The target was the TRK potassium uptake system protein.

Target sequence: MYVIVVGAGRTGSTVIELATRDDHEVVVVERIPELAEEVSTNYDCLVINADAASKDILAEAGIEEADALISTTASDSTNLMISMFGKQYGVETLVSSINDPENIELFEDLGVNIVESPHRLNGQYLYRAVQHPAIQDFMSIAGEAEIFEASVEAGAPIAGLSLIDADREDLLPEETIIVAIVRANGELLIPQGETEFQAGDTVTIFARNGARNGITEQFVGDGP

Starting minibinder sequence: SEYDFDLDESYLEFDENEEDLAKVQALYRKMVARFIAIVNKYLKYINYLSEKQKEEVQSYLAKMVPFMVKLQKKIRELEEKQRQ

The predicted pose of the binder on its target:
Amino acid sequence: MYVIVVGAGRTGSTVIELATRDDHEVVVVERIPELAEEVSTNYDCLVINADAASKDILAEAGIEEADALISTTASDSTNLMISMFGKQYGVETLVSSINDPENIELFEDLGVNIVESPHRLNGQYLYRAVQHPAIQDFMSIAGEAEIFEASVEAGAPIAGLSLIDADREDLLPEETIIVAIVRANGELLIPQGETEFQAGDTVTIFARNGARNGITEQFVGDGP
Amino acid sequence: SEYDFDLDESYLEFDENEEDLAKVQALYRKMVARFIAIVNKYLKYINYLSEKQKEEVQSYLAKMVPFMVKLQKKIRELEEKQRQ
Repeated sequence: MYVIVVGAGRTGSTVIELATRDDHEVVVVERIPELAEEVSTNYDCLVINADAASKDILAEAGIEEADALISTTASDSTNLMISMFGKQYGVETLVSSINDPENIELFEDLGVNIVESPHRLNGQYLYRAVQHPAIQDFMSIAGEAEIFEASVEAGAPIAGLSLIDADREDLLPEETIIVAIVRANGELLIPQGETEFQAGDTVTIFARNGARNGITEQFVGDGP
Repeated sequence: SEYDFDLDESYLEFDENEEDLAKVQALYRKMVARFIAIVNKYLKYINYLSEKQKEEVQSYLAKMVPFMVKLQKKIRELEEKQRQ
């Protein structure tokens, strides 16, 4: 895959590391000389120390042949402008980070394929750790639907119950599916009605309305 | 010259008390089209622009972004009112 990455800050350098590790052809455009030098030293990629808002620089980066353009600068307006340049050159996959989440809808309206706020994603993850302390490793699917993992604590309401018993006692909210159970010893189970939850289990859960549906309370033990 | 951009900041204003959804939607579409037109013209002529001219265009585009977002917010507010 031929990928152009604009910006080599924290987000950009992570993209560069992953893409070069996966043996993609990576071209980096970075305005700040010190960051450009760090990337050139640390990763197997072509680095152009220049402003990406230049037709000559974009041509040097090979934008007409690029499969993807990933814009990660500190400026949302710069990211949008660079993405629109990529669109004008017919780049199929346009990806941008956004520093202000209020700009996400505008980027999407203008045809940026994938738009993410790294700060918002991190904030959501940290808040969920407080709101649902039993939740690990969650993923959004569509709308409010989520897949996530929860550990069964000793003394939890669901501990020692079968899936049938937990459902009969109304411990499982509507539109919630128990996808898998991993025992403390690492054994993977596809749950059936008689399958019992045990303390130390890691349970994979699908919830159409997200983890806020009250399911996680069933996994938390007596204290605190 | 033919490399002049229309960078009039007075276009980046609207009546925040406007209650006509269709009017705000039309303004939003006009500003999006204008943003795209400026970007396309900038790409076409960028090699003929001074550094000062490049900065002026980029600065204007940067101001257009929060203005278009403001219009989006106003549209959402007016759509919510119509549903009630």

Every structure and every effect on binding described here was computed rather than measured.

## Candidate 1: M68Q

Met68, in the binder's second helix, rested against the target's Leu106. M68Q, within the binding region, was predicted to disfavor binding, and the starting design remained the running best. The variant could not be placed reliably on the target, so its contacts were unknown. A polar amide was probably a poor substitute for a hydrophobic side chain beside a leucine.

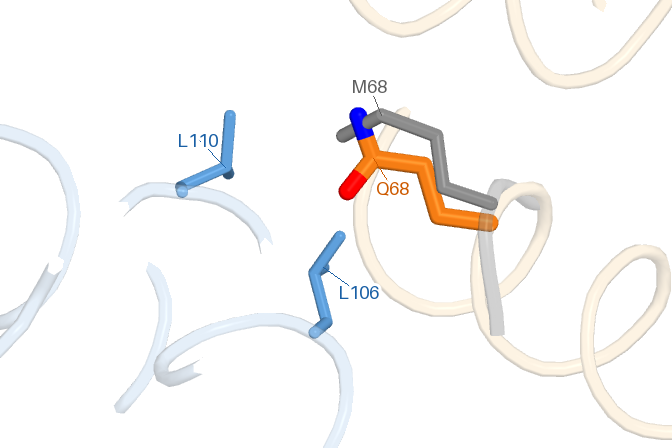
M68Q laid onto the earlier design's pose, with the old side chain in gray, the new one in orange and the target's Leu106 and Leu110 in blue. These views use one predicted model apiece and draw its polar contacts as dashes; a bond that most other predictions lack is treated as absent in the text.

## Candidate 2: Q25K

The binder was altered by Q25K, at a first-helix glutamine that made no lasting contact with the target. Its predicted grip stayed as it was, and the mutation was not kept. Lys25 found no partner either, which likely explained why the added charge mattered little.

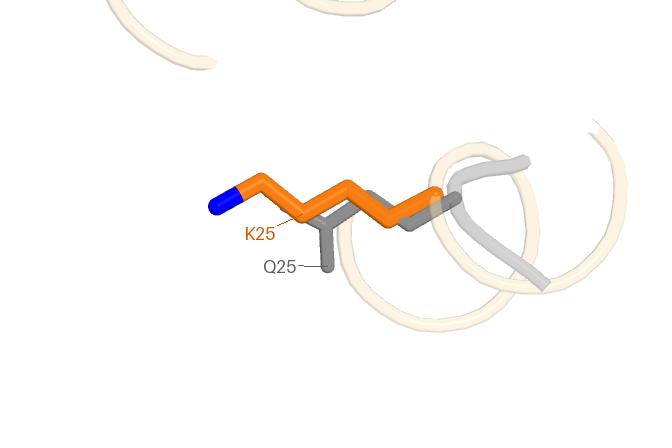
Q25K, with no target residue near enough to be drawn.

## Candidate 3: V65W

Val65, in the binder's second helix, sat against the target's Ser77 and Leu106. For predicted binding, V65W was harmful, and valine stayed. No dependable bound arrangement emerged. The indole ring was probably too bulky for a space that had accommodated a small, branched side chain.

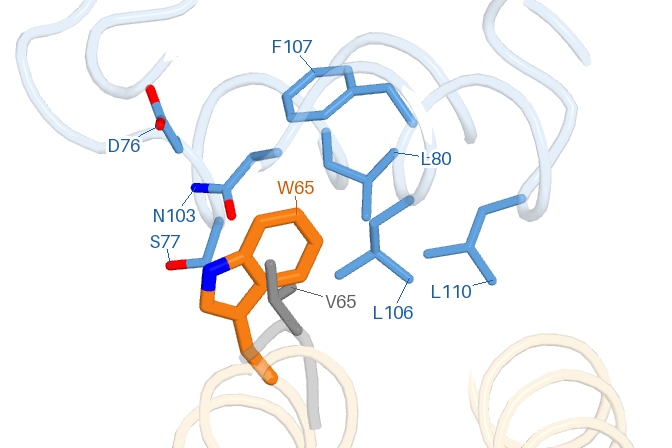
V65W among the target's Asp76, Ser77, Leu80, Asn103, Leu106, Phe107 and Leu110.

## Candidate 4: V65A

V65A trimmed the same binder valine, which touched the target's Ser77 and Leu106, to a single methyl group. The change decreased predicted affinity and was dropped. The binder's placement was again uncertain. Since both a larger and a smaller side chain had lost ground, the position seemed to need a close fit of about valine's size.

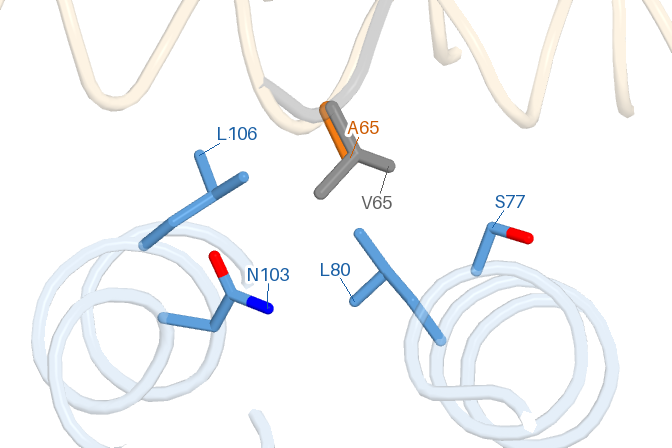
V65A laid onto the earlier design's pose, beside the target's Ser77, Leu80, Asn103 and Leu106.

## Candidate 5: K54Q

The binder's Lys54, in the second helix, had no consistent partner on the target. In the K54Q variant, the modelled bond with the target was stronger than in the running best, and the mutation was carried forward. Gln54 only grazed the target's Ser54, while the binder's Gln58 gained a contact with the target's Ala53. These small changes did not clearly explain the improvement.

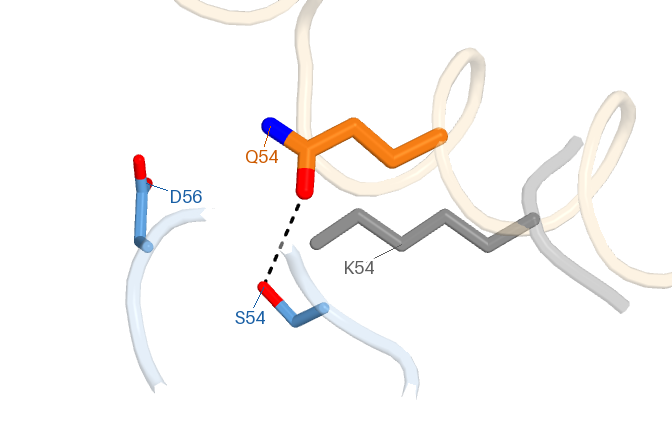
K54Q near the target's Ser54 and Asp56.

## Candidate 6: I46L

Ile46, in the binder's first helix, leaned on the target's Lys55. I46L had a neutral influence on predicted binding and was not adopted. Leu46 still met Lys55 and also reached the target's Asp56. The two isomers probably covered the hydrocarbon part of the lysine about equally well.

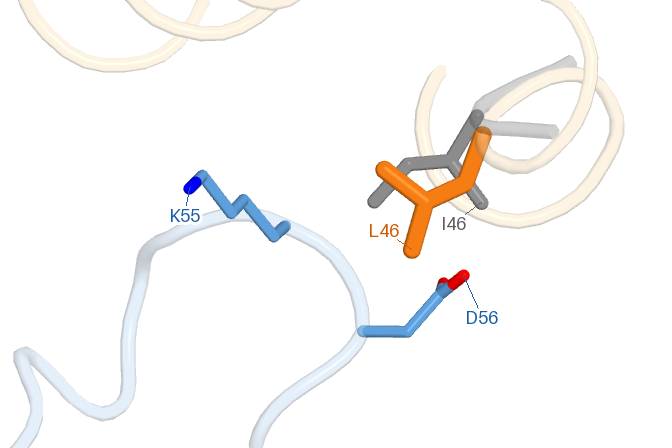
I46L beside the target's Lys55 and Asp56.

## Candidate 7: L43T

The binder was altered by L43T, at a first-helix leucine that lay against the target's Phe85 and Gln88. Its predicted grip was loosened, so leucine was retained. Thr43 touched the target's Gln88 and Tyr89 but no longer Phe85, and the binder's Tyr28 added packing against the target's Asp109. The likely cost was that the shorter, more polar threonine gave up hydrophobic contact with the phenylalanine ring.

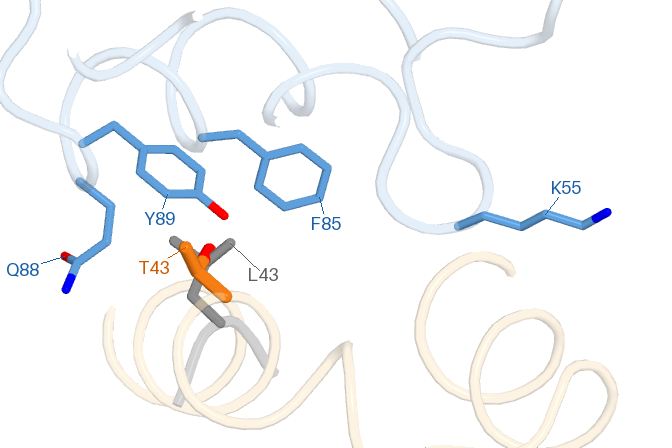
L43T with the target's Lys55, Phe85, Gln88 and Tyr89.

## Candidate 8: P66H

Pro66, in the binder's second helix, only brushed the target's Ser77. The P66H change left predicted affinity about the same and was set aside. His66 made no persistent contact, suggesting a peripheral position. Elsewhere, the binder's Tyr42 and Gln58 met the target's Met81, and its Asn47 hydrogen-bonded to the target's Asp56. Lost contacts from the binder's Ile46 and Gln58 to the target's Lys55 and Ala53, respectively, may have offset these gains.

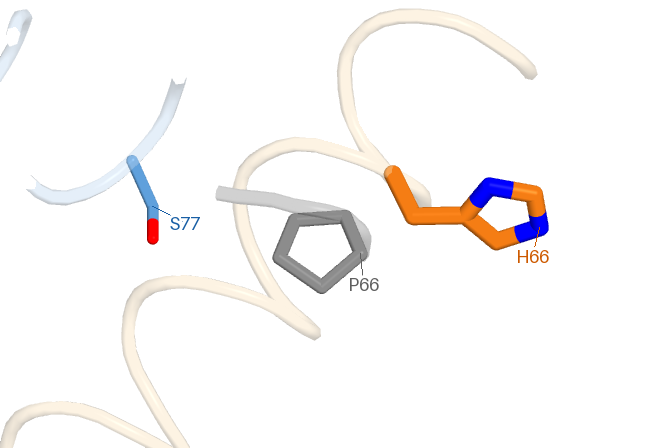
P66H next to the target's Ser77.

## Candidate 9: Y28F

Tyr28, in the binder's first helix, touched the target's Leu106 and hydrogen-bonded to its Asp109. For predicted binding, Y28F was very harmful, and tyrosine stayed. The modelled complex was too uncertain to read contacts from. Because phenylalanine lacks only the hydroxyl, the hydrogen bond to the aspartate was probably an important anchor.

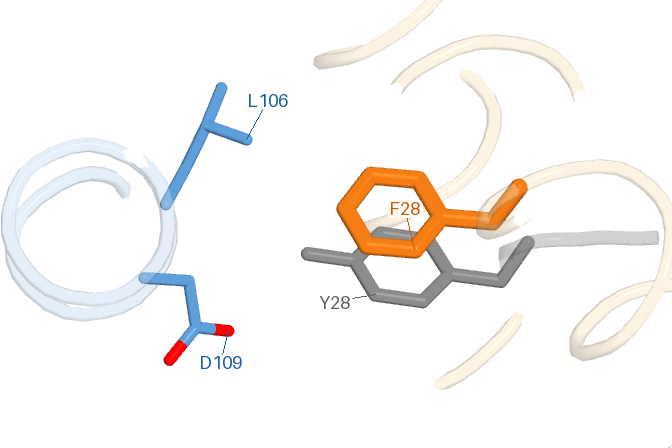
Y28F with the target's Leu106 and Asp109.

## Candidate 10: Q58R

The binder's Gln58, in the second helix, lay against Ala53 in a target loop and hydrogen-bonded to its backbone. In the Q58R variant, predicted binding was about as strong as in the running best, which was left unchanged. Arg58 rested on the target's Met81 instead. Its long side chain may have traded one modest contact for another of similar worth.

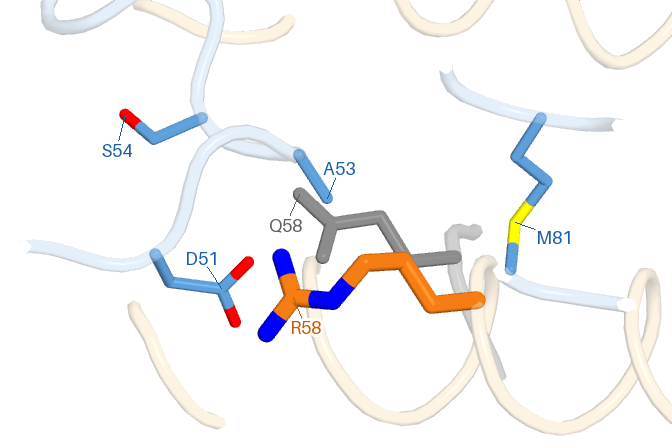
Q58R among the target's Asp51, Ala53, Ser54 and Met81.

## Candidate 11: Q72L

Gln72, in the binder's second helix, contacted the target's Glu105 and Leu106 and hydrogen-bonded to its Asp109. Q72L was predicted to favor binding strongly, and it joined K54Q in the running best. Leu72 lost the hydrogen bond but stayed against Glu105 and Leu106. The binder's Leu43, Gln58 and Val69 also gained contacts with the target's Tyr89, Met81 and Glu102, respectively. Leucine probably suited the nonpolar surface around Leu106 better than an amide, which must shed water to be buried.

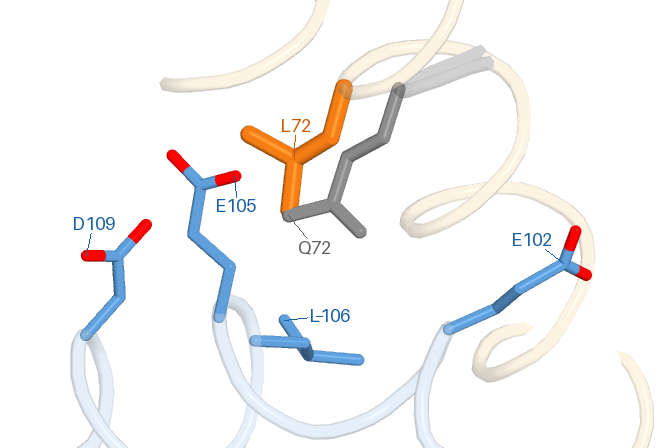
Q72L with the target's Glu102, Glu105, Leu106 and Asp109.

## Candidate 12: R76Y

The binder was altered by R76Y, at a second-helix arginine that formed a salt bridge with the target's Glu105. Its predicted grip was greatly loosened, and the mutation was discarded. Tyr76 hardly reached Glu105, and the missing charge pair was the likeliest cause. The binder's first helix also lost contacts with the target's Lys55, Met84 and Gln88, while gaining others with the target's Ser54 and Leu110.

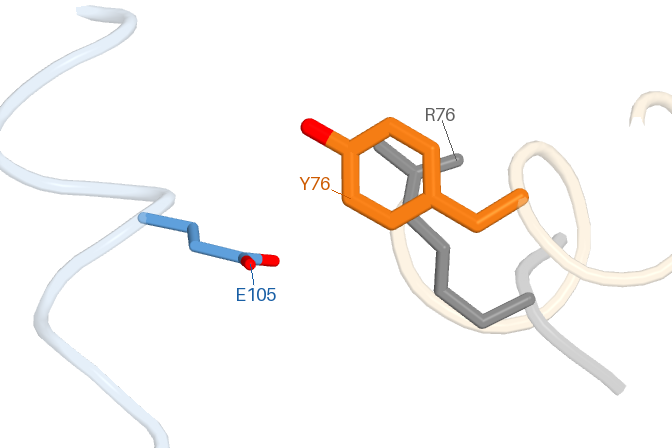
R76Y beside the target's Glu105.

## Candidate 13: F35Y

Phe35, in the binder's first helix, nestled against the target's Leu80 and Met84. For predicted binding, F35Y was beneficial, and it was added to the running best. Tyr35 touched the target's Leu80 and Leu110. The binder's Ile46 gained contact with the target's Ser54, while its Ile36, Ala62 and Val65 lost interactions with the target's Leu110, Ser77 and Leu80, respectively. The ring may have seated better, but no hydrogen bond appeared for its hydroxyl, and the contacts left the gain unexplained.

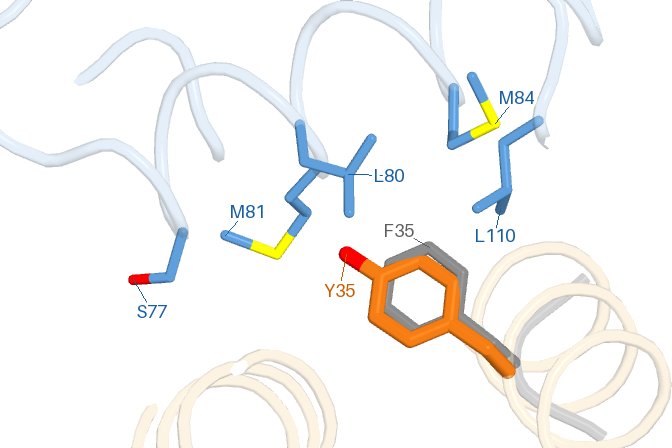
F35Y among the target's Ser77, Leu80, Met81, Met84 and Leu110.

## Candidate 14: N40A

Asn40, in the binder's first helix, touched the target's Gln88 and hydrogen-bonded to it. The N40A change did not appreciably alter predicted affinity and was not kept. Ala40 merely skimmed Gln88, while the binder's Tyr35 and Ile36 picked up the target's Met84 and Leu110, respectively. Either the hydrogen bond was worth little, or the added packing may have compensated.

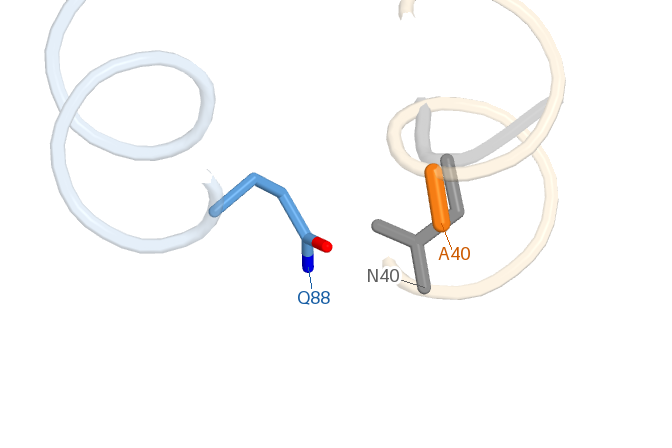
N40A next to the target's Gln88.

## Candidate 15: M68L

The binder's Met68 still lay against the target's Leu106. In the M68L variant, the modelled bond with the target was about as strong as in the running best, and methionine stayed. Leu68 preserved the same contact. Set beside the loss with glutamine, this suggested that the position needed hydrophobic character more than methionine's particular shape.

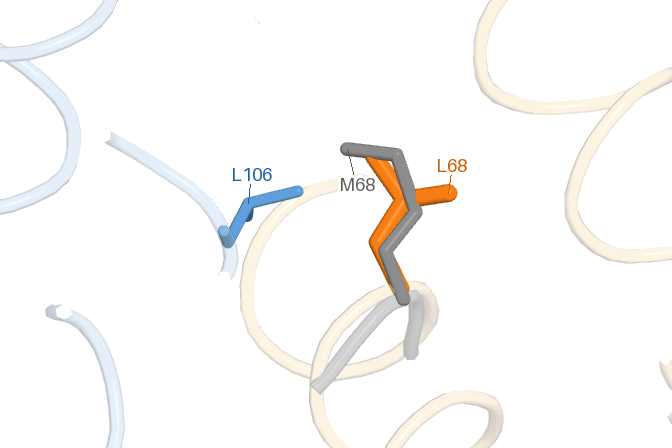
M68L beside the target's Leu106.

## What the predictions favored

The overall best design carried F35Y/K54Q/Q72L. It was predicted to bind far better than the start, and its interface was modelled with confidence.

Final sequence: SEYDFDLDESYLEFDENEEDLAKVQALYRKMVARYIAIVNKYLKYINYLSEKQQEEVQSYLAKMVPFMVKLLKKIRELEEKQRQ

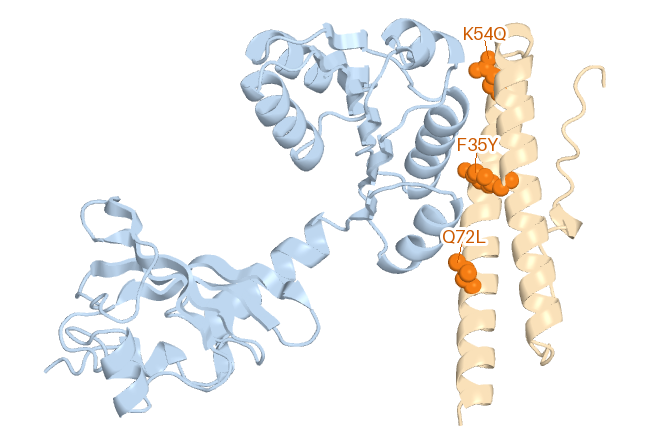
The whole final complex, with the target in pale blue, the binder in pale orange and the side chains of F35Y/K54Q/Q72L as orange spheres.

The predictions favored two binder helices covering a largely hydrophobic stretch of the target. On one side, the binder's Val39, Tyr42 and Leu43 gathered around the target's Phe85, and its Leu61 covered the target's Met81. On the other, the binder's Met68, Val69 and Leu72 surrounded the target's Leu106. Within the binder, leucine was strongly preferred to glutamine at 72, methionine or leucine served at 68, and valine fitted best of those tried at 65. Tyrosine at 35 and glutamine at 54 were also favored, for less clear reasons.

Two polar interactions appeared especially worth preserving: the binder's Tyr28 hydroxyl with the target's Asp109, and the binder's positively charged Arg76 with the target's Glu105. Binder positions 25, 40, 46, 58 and 66 each tolerated the one substitution tried. The predictions argued against removing either polar anchor, putting polar residues such as threonine at 43 or glutamine at 68, and making position 65 much larger or smaller.